A nanobody against a Brevundimonas DUF2442 protein

The target is a DUF2442 domain-containing protein from an unclassified Brevundimonas, and the starting nanobody meets it mainly through CDR2 and the adjoining framework. Binder L56 and M58 lie against a hydrophobic surface around target F37, flanked by polar contacts with target D36, N70 and N75. All structures are computed, and each edit's effect is inferred from those predictions rather than measured. Numbering is sequential along each chain, not by an antibody scheme.

Target: MTEIRMVEARRVRALDGYRLEIVFDDDTVGVIDLTDFVGLGEVTEPLRDPAYFRRVFVEMGTPTWPNGCNIDPINAQMTMREAGTLRAVSAAV

Starting nanobody: QVQLQESGGGLVQAGGSLRLSCAASGSVIGLNIMTWYRQAPGKQREWVATMSRSGLTMYASSVEGRFTLSRDNAKNTVYLQMNSLKPEDTAVYYCNLLLDGKQYWGQGTQVTVSS

Predicted starting complex, target first:
């Protein structure tokens, strides 16, 4: 029942308000809010700048910023699923 | 008063695992931002990982894929599961809680990874 889904991020897109859209390799998509990470110290302070925040990219299936900080895609998807905000990329059948 | 107690450090061979714990009192861990830092002898304190109030986790590149944060709200405790440990992970690990713009620190727990 509570099996860990081995997922990777396929694509990421920065949205306004410190939000990040993640498309996973199992054809799901969701949005997370990263406000809590902004301003915690030197490594996360650059995220406050929208131009820097937009520089997020996928490295080896992981959302990553140029200074190397990164988001666990498995944890992110679980959080979206628990919050009820995870969607199928293609809902049409 | 908010107090943090780290535990779970020790001596382990390279490739081994340890689980660090940070138990909080005086505040509810699930309503706060929790961070692990580490400091090796002669080096500056290094950010390791943070858990947001919603449970999202962000990691330093040096620990990506090897370390995992989790929490148990019933025990008011945050965990750092450290796998595939390397000698360069040797440090004192500190738990940090951010509440209302104020940081609270534990005393630290020593992790030593031998080759």
């Amino acid at each position: 029942m509570t099996e860990i889904r081995m997922v990777e991020a396929r694509r990421v897109r920065a949205l306004d308000g410190y939000r990040l859209e993640i498309v996973f390799d199992d054809d799901t998509v969701g949005v997370i809010d990263l406000t809590d990470f902004v301003g915690l110290g030197e490594v996360t302070e650059p995220l406050r700048d929208p131009a820097y925040f937009r520089r997020v990219f996928v490295e080896m299936g992981t959302p990553t910023w140029p200074n190397g900080c990164n988001i666990d895609p498995i944890n992110a998807q679980m959080t979206m699923r628990e919050a009820g905000t995870l969607r199928a990329v293609s809902a049409a059948v | 008063q908010v107090q943090l107690q780290e535990s779970g450090g020790g001596l382990v061979q390279a490739g081994g695992s340890l689980r660090l714990s940070c138990a909080a009192s005086g505040s509810v861990i699930g309503l706060n931002i929790m961070t692990w830092y580490r400091q090796a002898p002669g080096k500056q304190r290094e950010w390791v990982a943070t858990m947001s109030r919603s449970g999202l986790t962000m990691y330093a590149s040096s620990v990506e894929g090897r370390f995992t944060l989790s929490r148990d709200n019933a025990k008011n405790t945050v965990y750092l599961q450290m796998n595939s440990l390397k000698p360069e992970d040797t440090a004192v690990y500190y738990c940090n809680l951010l509440l209302d713009g104020k940081q609270y620190w534990g005393q630290g727990t020593q992790v030593t990874v031998s080759s």

The first variant combines L56I and T57V in CDR2. L56 touches target I32, F37, A76 and T79, while T57 hydrogen-bonds to target N75. The variant is predicted to perform better than the starting design and becomes the parent sequence. I56 additionally reaches target I71. V57 gives up a hydrogen bond to N75 but pairs its backbone with target D72, and binder Y59 and E64 gain hydrogen bonds to D72 and N70 respectively. Two β-branched residues may favor an extended backbone here, though neither edit can be credited alone.

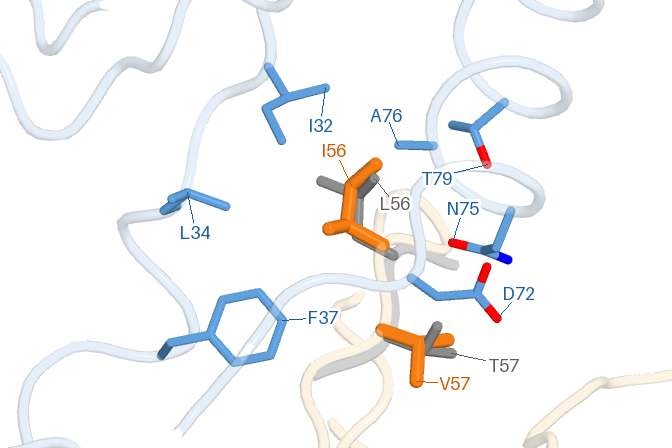
L56I and T57V near target F37, D72 and N75, with old side chains gray, new ones orange and target residues blue. In every panel, a dashed line is a polar contact in that particular model; some don't hold up in repeat predictions, and the text doesn't count them.

Next, I33K is paired with R53N. I33, in CDR1, rests against target D36 and L40, and R53, in CDR2, forms a salt bridge with D36. The edits render the binder far less sticky in the prediction, and no reliable pose emerges. Losing a hydrophobic contact, the salt bridge or both could be responsible.

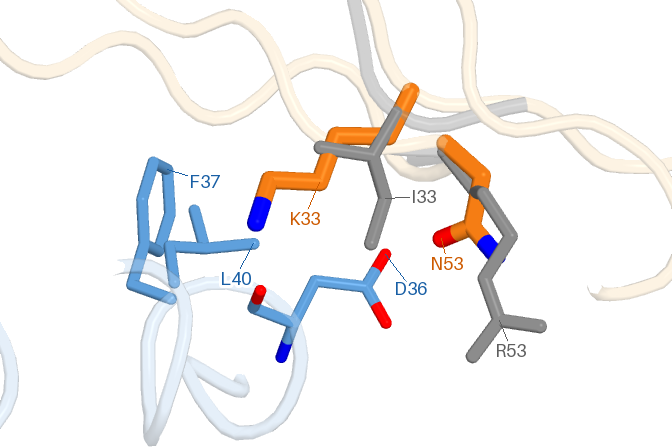
I33K and R53N laid onto the earlier design's pose, with target D36, F37 and L40.

G55D adds an acidic side chain to a CDR2 glycine that makes a backbone hydrogen bond with target N75. With it in place, the target is predicted to be engaged far worse than by the parent sequence. The binder cannot be placed with confidence, so the cause is uncertain, but a negative charge may be unwelcome near this acidic target.

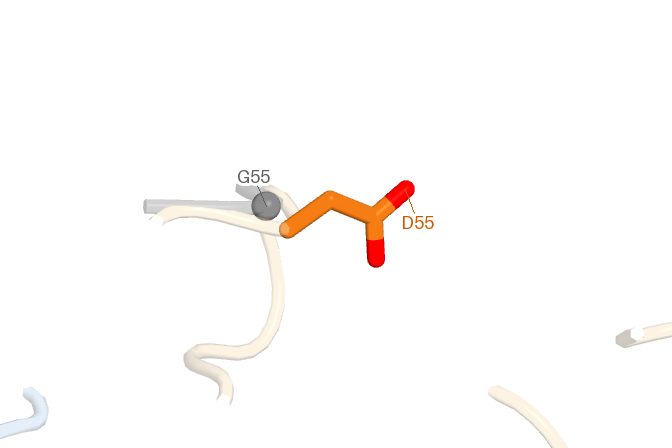
G55D, with no target residue close enough to be drawn.

I33T changes only the isoleucine that touches target D36 and L40. The variant is predicted to perform far worse than the parent sequence and again has no dependable pose. Threonine keeps the β-branch but is smaller and more polar, suggesting that hydrophobic bulk matters beside L40.

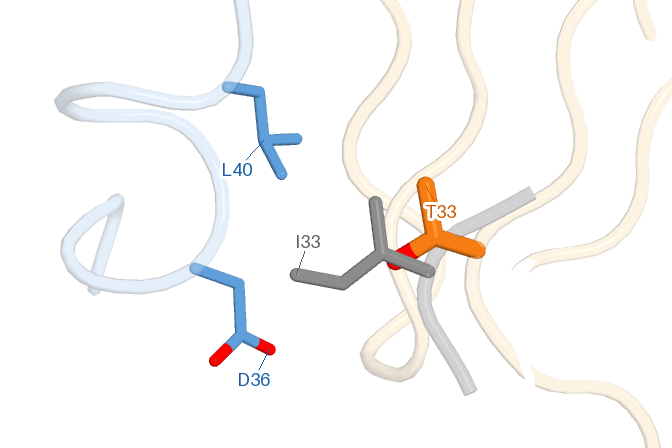
I33T beside target D36 and L40.

Q103E alters a CDR3 residue with no lasting contact to the target. The edit renders the binder stickier in the prediction and joins the parent sequence. E103 makes no consistent contact either, so the contacts do not explain the gain.

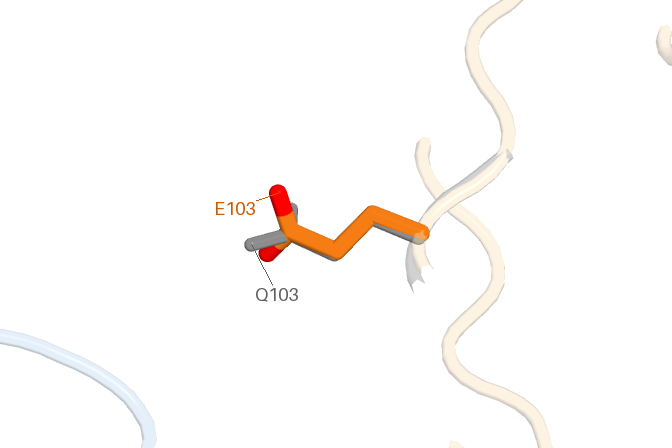
Q103E, with no target residue near enough to be drawn.

Y59R replaces a CDR2 tyrosine that pairs its backbone with target N70 and hydrogen-bonds to target D72. With arginine in place, the target is predicted to be engaged better, and the edit is carried forward. R59 keeps the backbone pairing, adds a hydrogen bond to N70 and forms a salt bridge with D72. Binder T68 also gains a hydrogen bond to D72, while binder E64 loses its bond to N70. Matching the aspartate with a positive charge is the likely benefit.

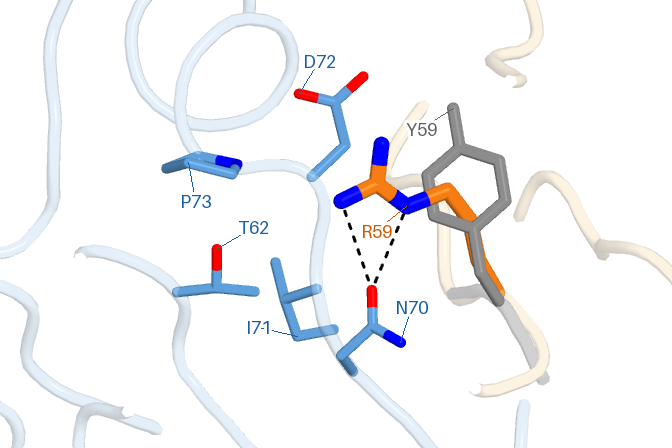
Y59R near target N70, I71 and D72.

R53I and I56W come together, changing the salt-bridge partner of target D36 and the isoleucine that lies against target I32, F37, I71, A76 and T79. The variant is predicted to perform far worse than the parent sequence. I53 still touches D36 but cannot pair charges with it. W56 reaches target M80 and the backbone of target D33 but loses I71, while binder W47 and T50 lose target T44 and L40 respectively. The lost charge, the bulky indole or both may unsettle the fit.

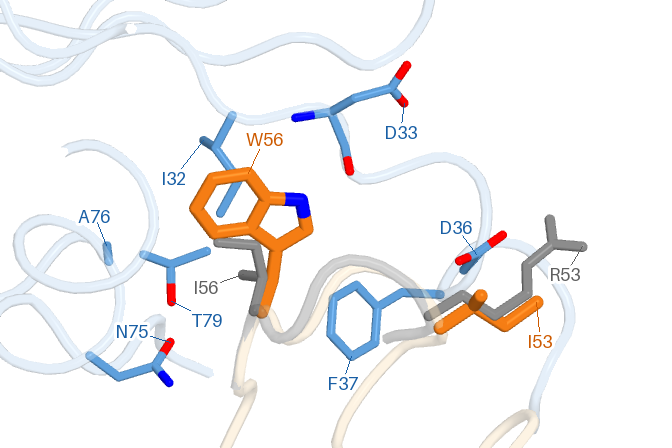
I56W and R53I with target I32, D33, D36, F37 and A76.

R53Y changes only the arginine paired with target D36. It renders the binder less sticky in the prediction than the parent sequence. Y53 retains the backbone hydrogen bond but neither the salt bridge nor the close packing, which suggests that the backbone bond alone is not enough.

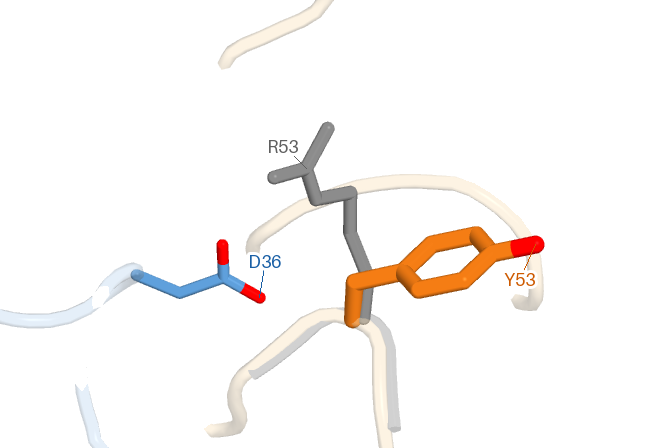
R53Y beside target D36.

M58I shortens a CDR2 methionine that lies among target F37, L47, W65, C69 and I71. With it in place, the target is predicted to be engaged about as well as by the parent sequence, which stays unchanged. I58 keeps F37, C69 and I71 but no longer reaches L47 or W65, and binder A60 gains a backbone hydrogen bond to target N70. The lost contacts may be dispensable, or the new bond may offset them.

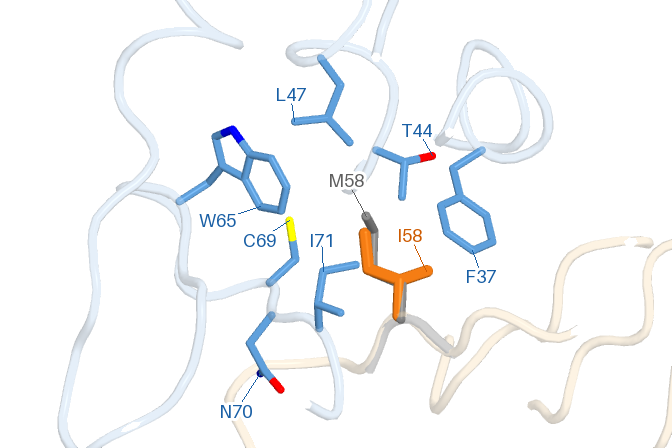
M58I among target F37, L47, W65, C69 and I71.

R53Q is combined with V57K. R53 holds the salt bridge to target D36, and V57 lies against target D72 and N75, with backbone bonds to both. The variant is predicted to perform far worse than the parent sequence. Q53 keeps only its backbone bond, and K57 keeps its backbone bonds but gains no salt bridge with D72. Binder W47, I56 and T68 lose contacts, while binder R59 and S61 gain some. Losing the charge at 53 plausibly contributes, but the two edits cannot be separated.

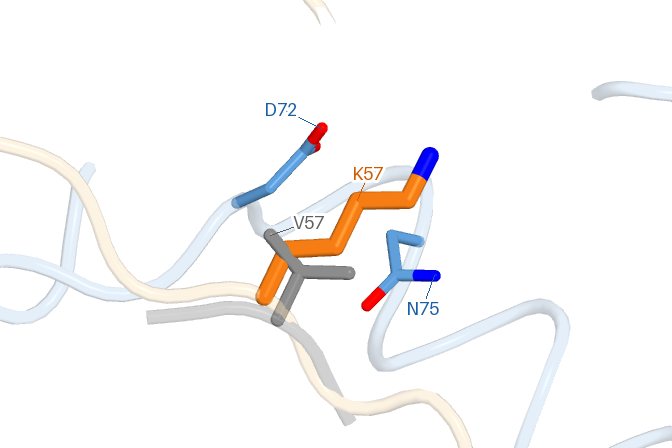
V57K beside target D72 and N75.

R53K puts lysine in place of the arginine facing target D36. In the prediction it leaves the binder about as sticky as the parent sequence, and it is not adopted. K53 preserves the backbone bond, the packing and the salt bridge. Set beside the tyrosine variant, this suggests that the position needs a positive charge rather than arginine in particular.

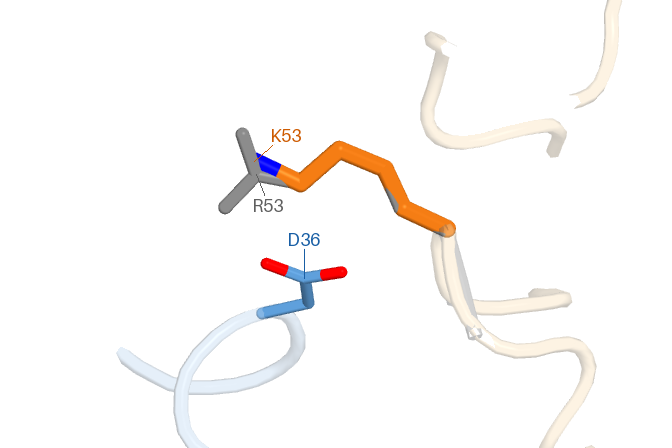
R53K beside target D36.

L98S replaces a CDR3 leucine that only grazes target L40. With serine in place, the target is predicted to be engaged about equally well, and the parent sequence stands. S98 makes no lasting contact, so the leucine's marginal one probably adds little.

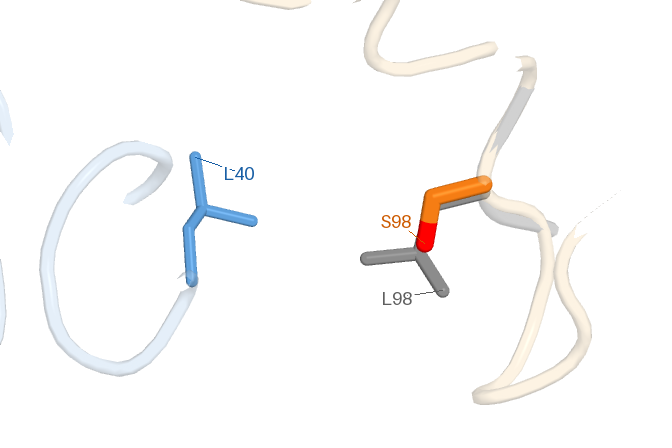
L98S near target L40.

I56F places an aromatic ring where isoleucine meets target I32, F37, I71, A76 and T79. The variant is predicted to perform on par with the parent sequence and is not kept. F56 trades I71 for target M80, and binder M58 also loses I71. This surface appears to accept hydrophobic side chains of different shapes without rewarding extra size.

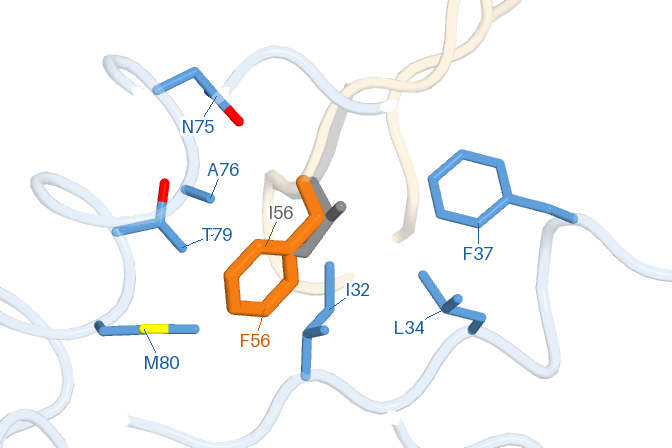
I56F among target I32, F37, A76, T79 and M80.

R59V replaces the arginine that bonds to target N70 and forms a salt bridge with target D72. The edit renders the binder far less sticky in the prediction. V59 keeps the backbone bonds to N70 but loses D72 altogether, and binder W47 loses target T44. Since both tyrosine and arginine reach D72, a long side chain with a polar tip seems to be what valine lacks.

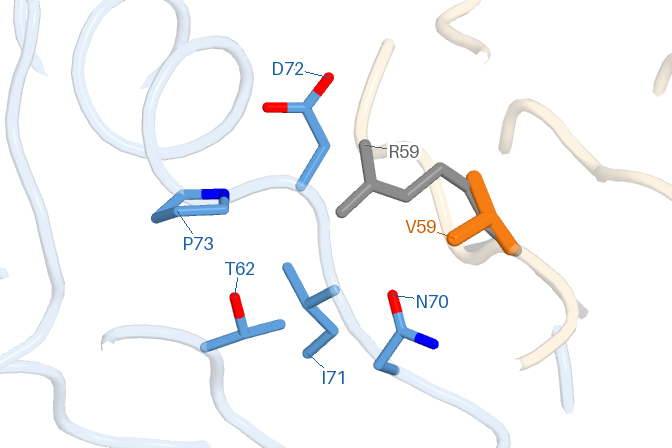
R59V near target N70 and D72.

G55S gives a small, neutral side chain to the glycine that makes a backbone bond with target N75. With it in place, the target is predicted to be engaged about as well as by the parent sequence, which is retained. The bond to N75 persists. Glycine itself thus seems unnecessary, and the trouble with aspartate more likely lies in its charge or size.

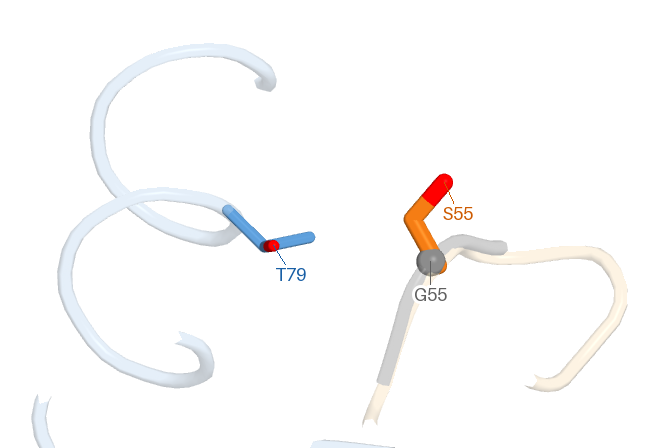
G55S near target T79.

S52R enlarges a CDR2 serine that sits against target D36 and F37. The variant is predicted to perform far worse than the parent sequence and yields no trustworthy pose. Although D36 offers an opposite charge, there is probably too little room here for arginine.

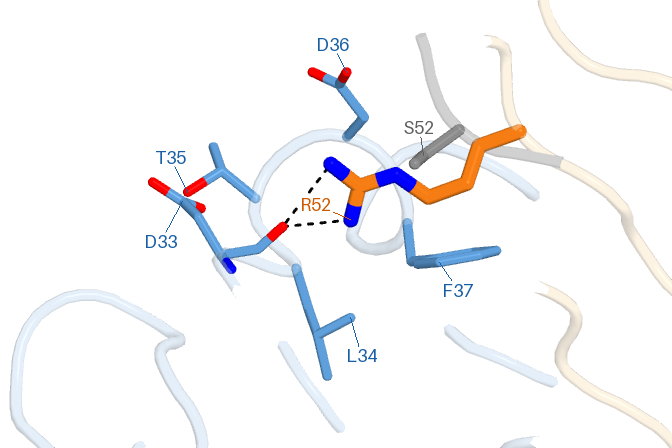
S52R with target D33, D36 and F37.

The best design overall carries L56I, T57V, Y59R and Q103E. It is predicted to engage the target far better than the starting nanobody, with a confidently modelled interface.

Final nanobody: QVQLQESGGGLVQAGGSLRLSCAASGSVIGLNIMTWYRQAPGKQREWVATMSRSGIVMRASSVEGRFTLSRDNAKNTVYLQMNSLKPEDTAVYYCNLLLDGKEYWGQGTQVTVSS

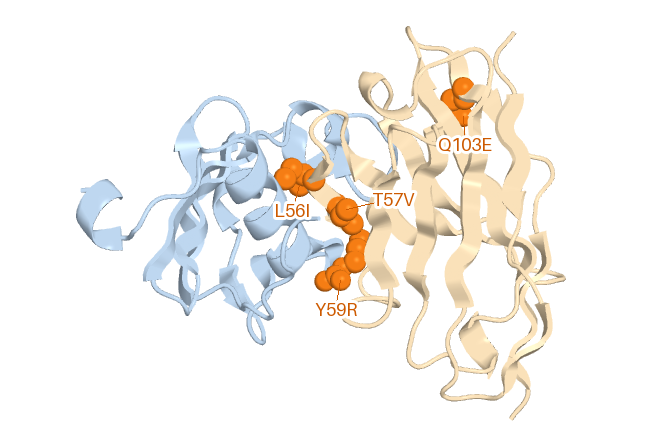
The final complex, with the target pale blue, the binder pale orange and side chains that differ from the start as orange spheres.

The predictions favor a binder whose CDR2 covers the hydrophobic surface around target F37 and supplies a positive charge to each of the flanking aspartates, D36 and D72. On the binder, that means isoleucine or phenylalanine at 56, methionine or isoleucine at 58, arginine or lysine at 53, and arginine at 59. Backbone bonds from 57 and 59 hold the loop along target N70 and D72, with valine at 57 favored as tested alongside I56. Isoleucine at 33 appears important beside target L40, whereas 98 tolerates serine and E103 helps for no evident reason. The predictions argue against an uncharged residue at 53, a short nonpolar one at 59, a smaller polar one at 33, aspartate at 55, where glycine or serine serves, and a bulky side chain such as arginine at 52.